The target is a DUF3137 domain-containing protein from Rhodobacterales, possibly a single domain of it.

Target sequence: MTPLSLFVAALGATAFWLAWATWQAAKARKAARAGYFDALAPAFDHIARRVEPTGFPRMTAHLGSDAFDLQAIPDSLTFRKLPALWVMVTLPTPLPVQATLDIMARPTGNEPFSHFARLPQALPCPATLPEGTGIRSDNAAAVPDLDLIAPHLRLFADPKVKELVISPKGLRLVILADEAERGRYLIFRDLEVGKTPLPKDRLLPLLDALRAIHQTLTEAK

Starting minibinder sequence: DEFEEFIDSLEEVVDLLVKYRRAMLYKGNGFDDDEDDEEEIEYYKREAIKAIKKYFEVAEEAFGSSDNEYFLALAYFILILIILRLRQF

A model of the two together, with the target as the first chain:
């Protein structure tokens, strides 16, 4: 065999082995991800689950008369930040508001879970919100008065709270549920997030906050 | 030179494949179906295919002589590694 043909054969064997090894690792990783919300399930009624292409679950679950939609979104393709897992909580009960109002802590423009940057109008941010918080809308003249929900916006005091969306179709809250450790990522290139389940004690207060915001906005019409 | 052009073409492929992968993974994050998400996926898919074709053309120009056949083989292998890496996300 020529030296070139040996080299090509070695590359082909290596590529095949890597394709096989990464396929096996990806299969196992996706299977492990699918149970991310399993520990939360006993707190809810009428659960419907599906697994997204990332391997993480999306779950519709009822708490009383409210239906919530939970989704885990991995964010590991963004340069210059650690791999992260976002949890998006949606209360899709319509609201009597005429515009979308989107509040995001420290927006970077690369958030995979959000259409924040697509909203054309920026609004002034109250001083009570954390530094670097942005507020955007599709119709600034029609947004609900932030003073109506000001007590509820204290949820942004938690640095893990990332985004609140108020729209005619409902409410959405995004939190940072997990983040790769800087040392492990830089040394081991460990990209996996979501090994620790989202605790019920972190989630249920957020659901209550969404219910309270929804009630406040509905009663103020 | 040709090597710098090869590196530039590789960087473009990586950038577009990352954008395509993100568009595929994150479609449907709005409150309802969003035609913009599907258009974004198709846009980056087309651009990535064009960039890959250019990558191979540039690699052939840079490494296509018999003295550089090992580097041409590596150019194919590098693309395979990038695709495998991106599928891990």
């Amino acid at each position: 065999m020529t030296p070139l043909s040996l080299f090509v054969a070695a590359l082909g064997a290596t590529a095949f082995w890597l394709a096989w090894a990464t396929w096996q690792a990806a299969k196992a990783r996706k299977a492990a991800r699918a149970g991310y919300f399993d520990a939360l399930a006993p707190a809810f009624d009428h659960i419907a689950r599906r697994v997204e292409p990332t391997g993480f679950p999306r779950m519709t679950a009822h708490l009383g008369s409210d239906a919530f939609d939970l989704q885990a979104i991995p964010d590991s393709l963004t340069f210059r930040k650690l791999p992260a897992l976002w949890v998006m909580v949606t209360l899709p009960t319509p609201l009597p508001v005429q515009a979308t109002l989107d509040i995001m802590a420290r927006p970077t423009g690369n958030e995979p879970f959000s259409h924040f940057a697509r909203l054309p109008q920026a609004l002034p941010c109250p001083a009570t919100l954390p530094e670097g918080t942005g507020i955007r809308s599709d119709n600034a003249a029609a947004v609900p008065d932030l003073d109506l929900i000001a007590p509820h916006l204290r949820l942004f005091a938690d640095p893990k709270v990332k985004e609140l969306v108020i729209s005619p179709k409902g409410l959405r809250l995004v939190i940072l549920a997990d983040e790769a450790e800087r040392g492990r990522y830089l040394i081991f290139r460990d990209l996996e997030v979501g090994k620790t389940p989202l605790p019920k004690d972190r989630l249920l207060p957020l659901l209550d906050a969404l219910r309270a915001i929804h009630q406040t906005l509905t009663e103020a019409k | 030179d040709e090597f710098e052009e090869f590196i530039d073409s590789l960087e473009e492929v990586v950038d577009l494949l990352v954008k395509y992968r993100r568009a595929m993974l994150y479609k449907g994050n709005g409150f309802d179906d969003d035609e913009d998400d599907e258009e974004e996926i198709e846009y980056y898919k087309r651009e990535a295919i064009k960039a890959i074709k250019k990558y191979f053309e540039v690699a052939e120009e840079a490494f296509g002589s018999s003295d550089n056949e090992y580097f041409l083989a590596l150019a194919y292998f590098i693309l395979i590694l990038i695709i495998l890496r991106l599928r891990q996300f």

All structures and outcomes here were computed, and nothing was measured in a laboratory.

The first candidate put aspartate in place of the binder's Glu40, in helix 2, and valine in place of Leu84, in helix 3. Glu40 had only grazed the target's Arg118, while Leu84 lay against its Leu18 and Ala19. The calculation disfavored the pair, and the starting design remained the current lead. Asp40 formed a salt bridge with Arg118, and Val84 moved off Leu18 to touch Ala19 and Thr22. The lost hydrophobic contact may have outweighed the new charge pair, though the changes were not separated.

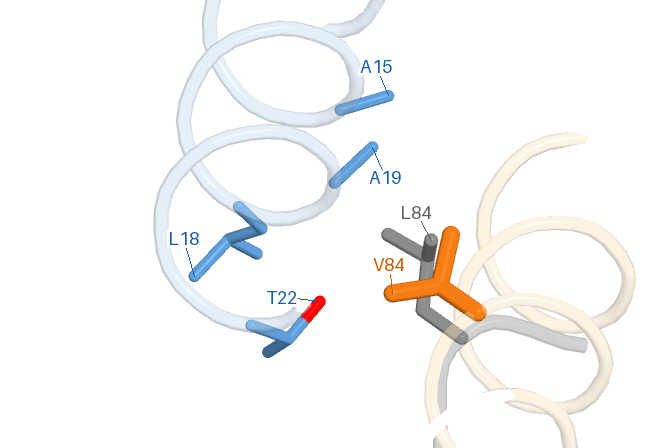
Valine in place of the binder's Leu84 near target Leu18, Ala19 and Thr22, with the old side chain gray, the new one orange and target residues blue. Here and below, any dashes link polar atoms that lie close in one sampled model; a bond that most other predictions lack is treated as absent in the text.

Next came tyrosine in place of Arg22, in helix 1, and proline in place of Gly30, in the following loop. Arg22 had made a salt bridge with the target's Asp75, touched Leu77, and hydrogen-bonded to Thr78 and the Asn110 backbone. Gly30 had barely reached target His115 and Arg172. The modelled interface improved, and both changes entered the current lead. In a shifted pose, Tyr22 lay against Asp75, Leu77 and Pro112, hydrogen-bonding to Asp75 and the Leu77 backbone, while Pro30 rested on target Thr90. Broader packing and a stiffer loop could both have contributed.

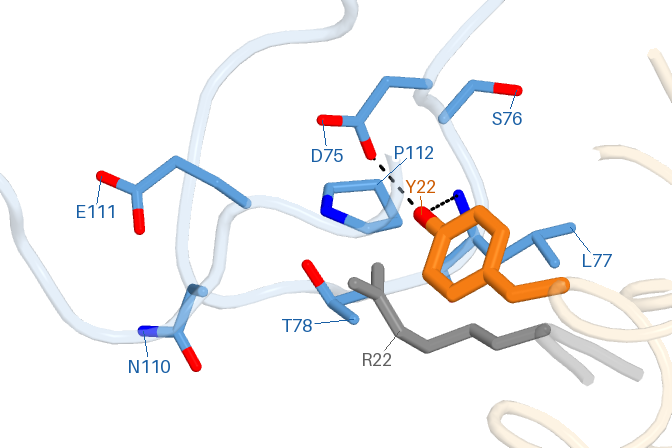
Tyrosine in place of the binder's Arg22, with target Asp75, Leu77, Thr78 and Pro112.

Helix 3 then received phenylalanine in place of Tyr70 and proline in place of Leu86. Tyr70 had covered the target's Pro3, Leu4 and Phe7 and hydrogen-bonded to the Leu4 backbone, and Leu86 had touched target Leu77. This candidate was predicted to weaken binding greatly and was dropped. It could not be placed reliably on the target, so its contacts offered no explanation. Proline lacks the amide hydrogen that a helix needs, which made it the likelier culprit.

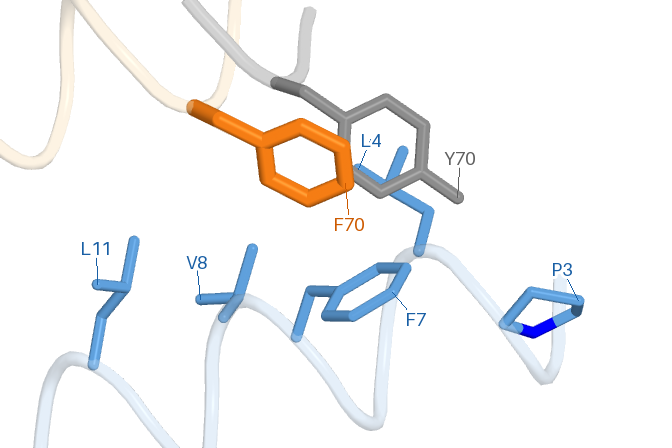
Phenylalanine in place of the binder's Tyr70, with target Pro3, Leu4 and Phe7.

Another candidate combined tyrosine in place of Leu74, in helix 3, with isoleucine in place of Gln88, in the binder's tail. Leu74 had nestled against the target's Phe7 and Leu11, and Gln88 against its Leu191. The combination underperformed in silico and was set aside. Tyr74 scarcely touched either former partner, while Ile88 met target Thr22 and made a backbone hydrogen bond to Arg29. A large, polar-tipped ring may have fitted the greasy patch poorly, but Ile88 could share the blame.

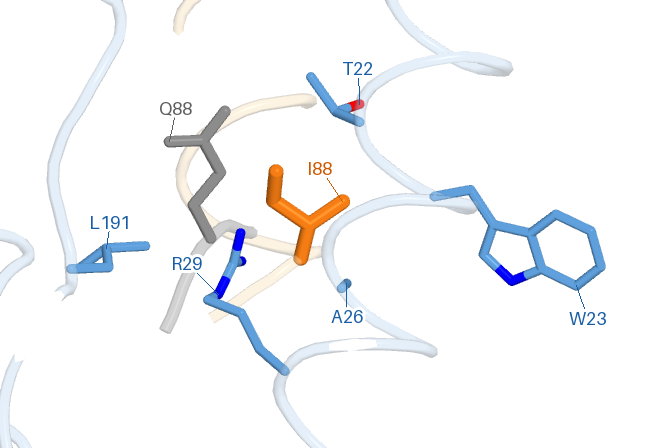
Isoleucine in place of the binder's Gln88, with target Thr22, Arg29 and Leu191.

Leucine in place of Phe31 changed a loop residue that sat among the target's Thr90, Val165 and Lys169 through Arg172, with a backbone hydrogen bond to Lys169. The change was predicted to strengthen binding and was carried forward. Leu31 kept the same neighbors without that bond. Meanwhile, the binder's Tyr26 gained hydrogen bonds to the backbone of target Ile73 and Pro74, and its Asn29 gained one to target Gln71. The smaller side chain probably let the loop and its surroundings settle more comfortably.

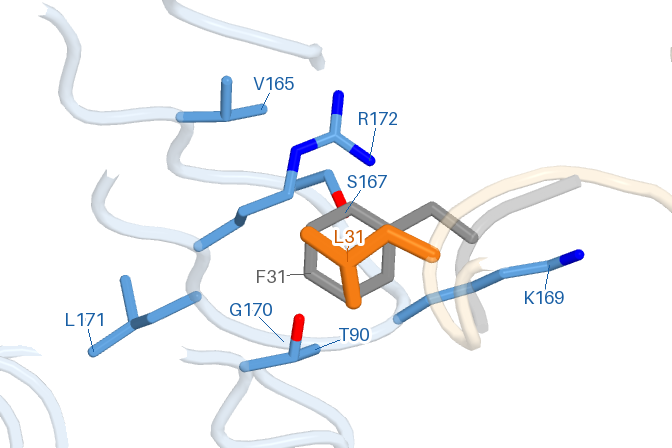
Leucine in place of the binder's Phe31, with target Thr90, Val165, Lys169 and Arg172.

Next door, asparagine was tried in place of Pro30, which by then lay against the target's Asp69, Thr90 and Pro92. The modelled interface deteriorated, so proline stayed. Asn30 hydrogen-bonded to target His115 and Arg172 instead, while the binder's Asn29 lost its bonds to Thr90 and Arg172. The new polar contacts apparently did not repay the loss of proline's packing and its restraint on the loop.

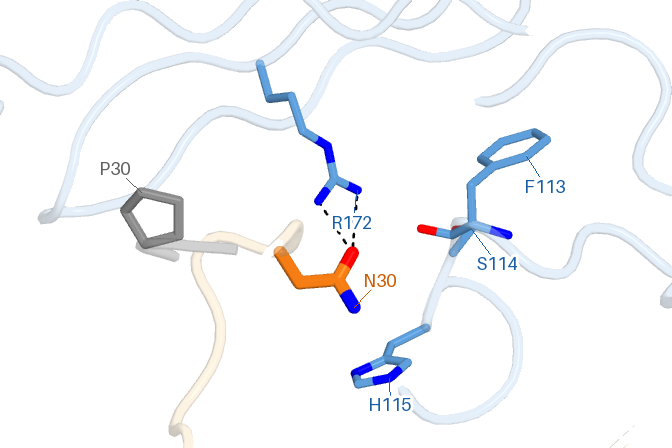
Asparagine in place of the binder's Pro30 near target His115 and Arg172, with the old binder laid onto the new pose.

Glutamine in place of Pro30 put a longer amide where the ring had met target Asp69, Thr90 and Pro92. It underperformed the current lead in silico and was discarded. Gln30 stayed near Pro92 and hydrogen-bonded to Asp69, but it left Thr90, and the binder's Asn29 lost bonds to target Gln71 and Thr90. Both amides thus disturbed their neighbor, suggesting that proline helped hold Asn29 in position.

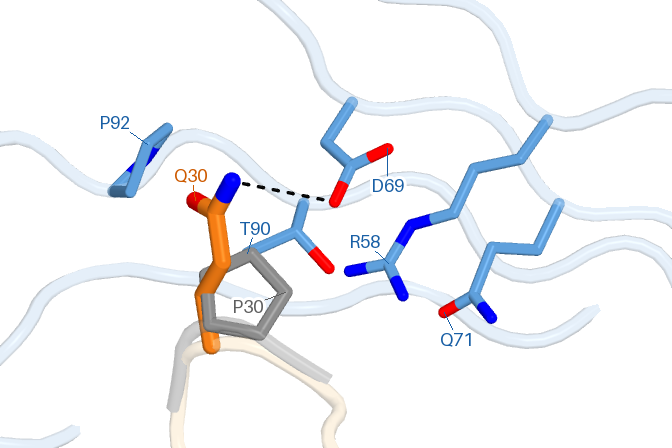
Glutamine in place of the binder's Pro30, with target Asp69, Thr90 and Pro92.

In helix 2, proline was put in place of Glu40, which in the current lead formed a salt bridge with the target's Arg118. The calculation disfavored this change, and it was not kept. Pro40 hardly reached Arg118, and the binder's Tyr26 lost contact with target Met88 and its bond to the Ile73 backbone. Removing the charge and straining the helix were both plausible costs.

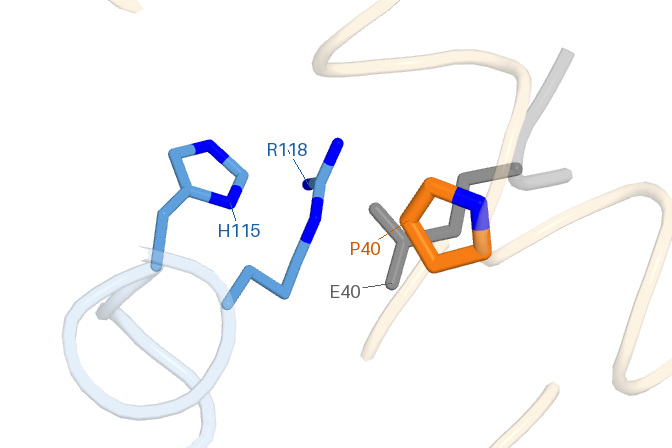
Proline in place of the binder's Glu40, with target His115 and Arg118.

Leucine in place of Tyr26 altered a well-connected residue of helix 1. The tyrosine had touched the target's Ile73, Met88, Pro112 and Phe113 and hydrogen-bonded to the backbone of Ile73 and Pro74. This candidate outperformed the current lead in silico and replaced it. Leu26 touched only Ile73 and Phe113, but the binder's Tyr22 moved off Asp75, lay against Ile73 and Pro74, and took over the bond to the Pro74 backbone. The two tyrosines may have competed for one surface, so that trimming one let the other fit.

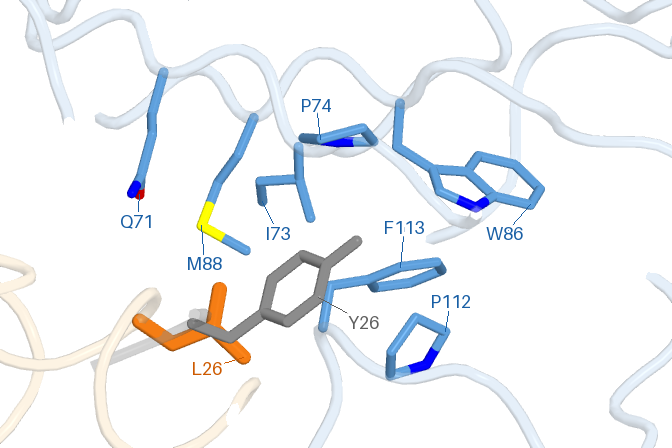
Leucine in place of the binder's Tyr26, with target Ile73, Pro74, Met88 and Phe113.

Back in the loop, tyrosine was tried in place of Leu31, then in contact with the target's Thr90, Pro92 and Lys169 through Arg172. Binding was predicted to weaken, and leucine was retained. Tyr31 touched Thr90, Ser167 and Arg172 and made a backbone bond to Lys169, but it left Pro92, Gly170 and Leu171. The binder's Asp32 also lost its salt bridge with Arg172. Since phenylalanine had also trailed leucine, this site seemed to prefer a compact aliphatic group to an aromatic ring.

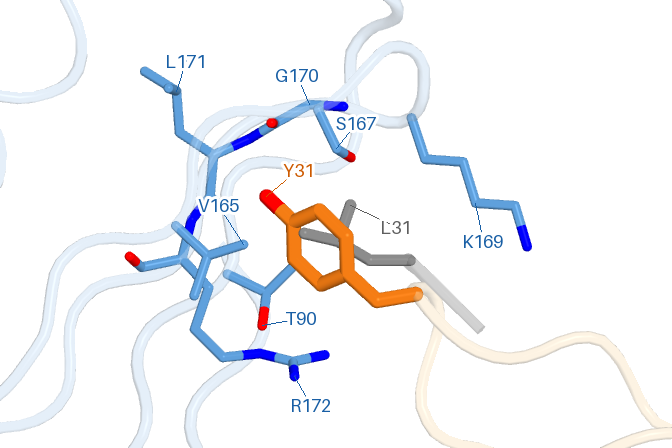
Tyrosine in place of the binder's Leu31, with target Thr90, Ser167, Lys169 and Arg172.

Phenylalanine in place of Tyr70 was then tested alone, removing the hydroxyl from a residue that covered target Pro3, Leu4 and Phe7 and bonded to the Leu4 backbone. The modelled interface was essentially unchanged, and the current lead stood. Phe70 kept all the packing without the hydrogen bond, so the ring appeared to matter more than its hydroxyl. This also pointed to Pro86 as the cause of the earlier collapse, although the current lead had changed in between.

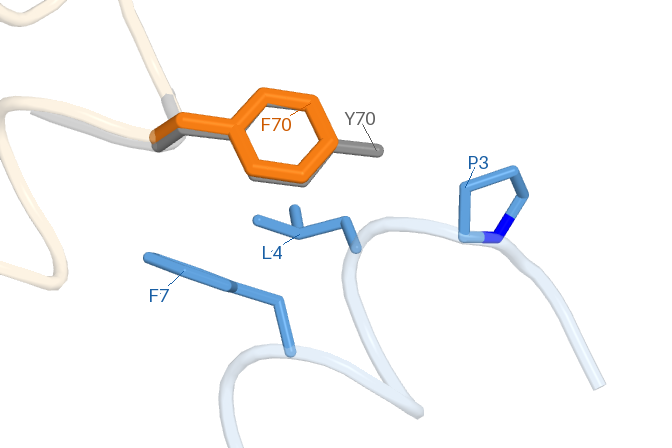
Phenylalanine alone in place of the binder's Tyr70, with target Pro3, Leu4 and Phe7.

Asparagine in place of Tyr22 shortened a side chain that spanned the target's Ile73, Pro74, Leu77 and Pro112 and hydrogen-bonded to the backbone of Pro74 and Ser76. The calculation strongly disfavored it, and tyrosine stayed. Asn22 reached only Pro112. The binder's Leu26 also came away from Ile73, and its Gln88 from target Ala26 and Lys30. A short amide presumably could not fill the space, and the spreading losses suggested that Tyr22 anchored the pose.

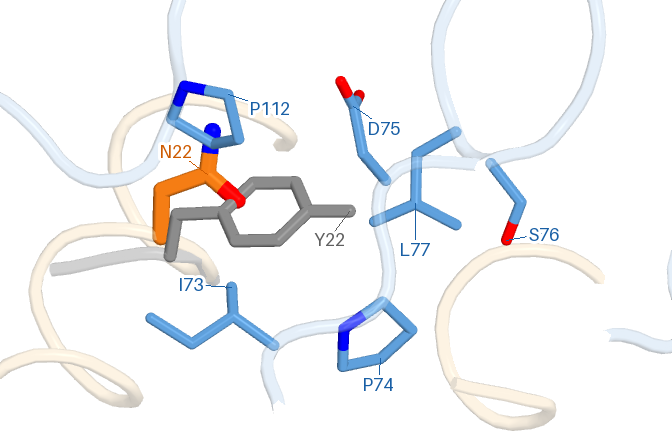
Asparagine in place of the binder's Tyr22, with target Ile73, Pro74, Ser76, Leu77 and Pro112.

The next candidate carried leucine in place of Val14, in helix 1, and methionine in place of Phe77, in helix 3. Val14 had just brushed the target's Phe79, while Phe77 lay across its Leu11, Thr14 and Ala15. Together they underperformed in silico, and neither was adopted. Leu14 now packed against Phe79 and Met77 kept the ring's partners, but the binder's Arg21 lost target Leu77, and its Gln88 lost target Ala26 and Lys30. The contacts did not reveal which change was responsible.

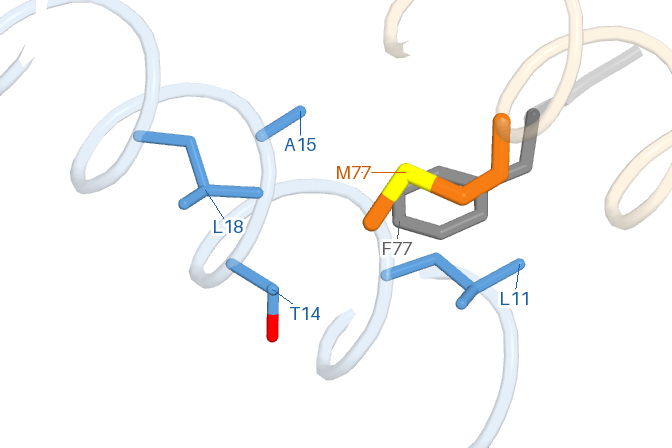
Methionine in place of the binder's Phe77, with target Leu11, Thr14 and Ala15.

Lysine in place of Glu11 reversed a charge in helix 1 that had paired with the target's Arg80. Predicted binding stayed about level, and the current lead was kept. Lys11 found no lasting partner, while the binder's Tyr44 gained a hydrogen bond to target Arg118. The salt bridge was probably worth little, as is common for charge pairs exposed to water.

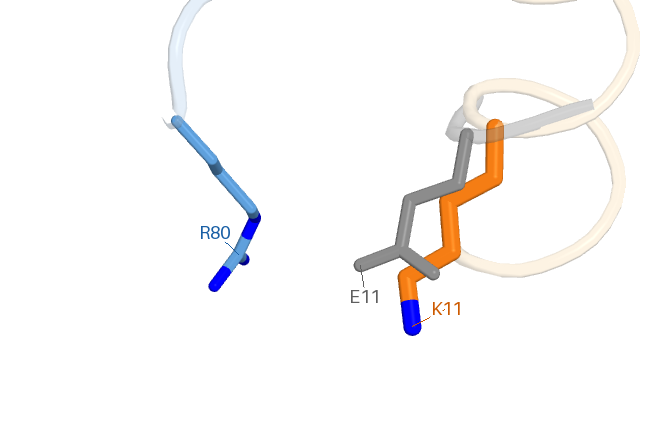
Lysine in place of the binder's Glu11, with target Arg80.

Serine was put in place of Glu69, a helix 3 residue touching the target's Leu4. The calculation showed no clear preference, so glutamate remained. Ser69 still touched Leu4, suggesting that this contact needed neither a long side chain nor a charge.

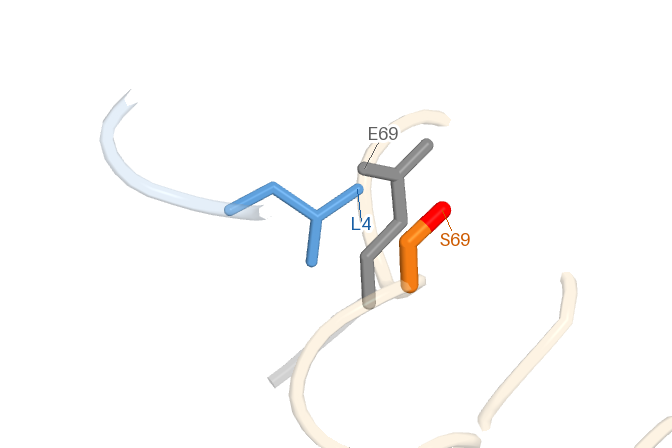
Serine in place of the binder's Glu69, with target Leu4.

Tyrosine in place of Phe77 was paired with lysine in place of the terminal Phe89. The binder's Phe77 had covered target Leu11, Thr14 and Ala15. Phe89 had lain against target Thr54, Pro74 and Leu77, with backbone hydrogen bonds to Arg33 and Ser76. The modelled interface deteriorated sharply, and both changes were rejected. Tyr77 kept Leu11 and Ala15 and hydrogen-bonded to Thr14. Lys89 gained a salt bridge with target Asp190 but lost Thr54, Pro74 and Ser76, and the binder's Tyr22 and Arg85 lost their bonds to the Ser76 backbone. Removing the terminal ring may have loosened that whole cluster, though a cost from Tyr77 could not be excluded.

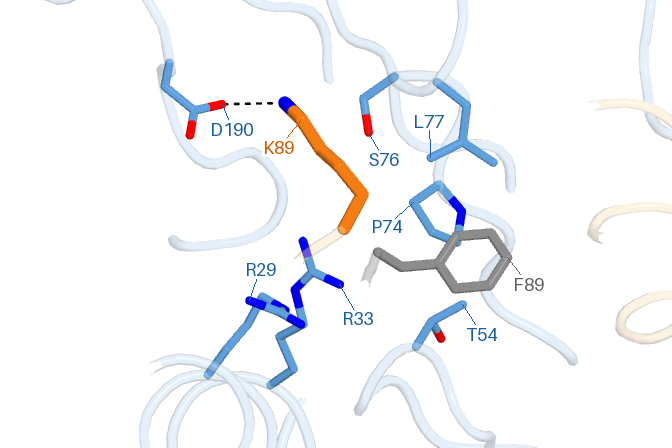
Lysine in place of the binder's Phe89, with target Thr54, Pro74, Leu77 and Asp190.

The best design overall carried Tyr22, Leu26, Pro30 and Leu31. It far outperformed the starting design in silico, and its interface was predicted with confidence.

Final sequence: DEFEEFIDSLEEVVDLLVKYRYAMLLKGNPLDDDEDDEEEIEYYKREAIKAIKKYFEVAEEAFGSSDNEYFLALAYFILILIILRLRQF

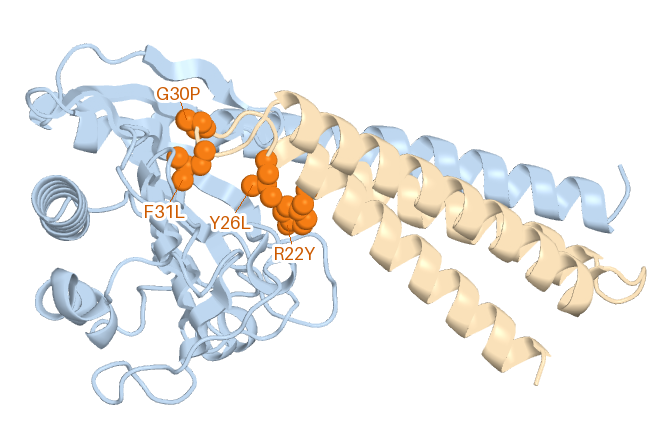
The whole final complex, with the target pale blue, the binder pale orange and the side chains that differ from the start as orange spheres.

For this target, the predictions favored tyrosine at binder position 22, packed among target Ile73, Pro74, Leu77 and Pro112, with a smaller leucine at 26 beside it. In the loop they favored proline at 30 and leucine at 31, against target Thr90, Pro92 and Lys169 through Arg172. Glutamate at 40, facing target Arg118, was preferred to proline. Along the target's first helix, an aromatic ring at binder position 70 served with or without a hydroxyl. Leu74, Phe77, Leu84 and the terminal Phe89 also looked worth keeping, though each was changed only as part of a pair. Binder positions 11 and 69 tolerated the substitutions tried.

The calculations argued against a short polar residue at 22, amides at 30, aromatic rings at 26 or 31, and proline at the helical position 40 and probably 86. New hydrogen bonds and salt bridges repeatedly failed to rescue candidates that gave up packing, so the predictions favored well-fitted, largely nonpolar side chains over added polar contacts.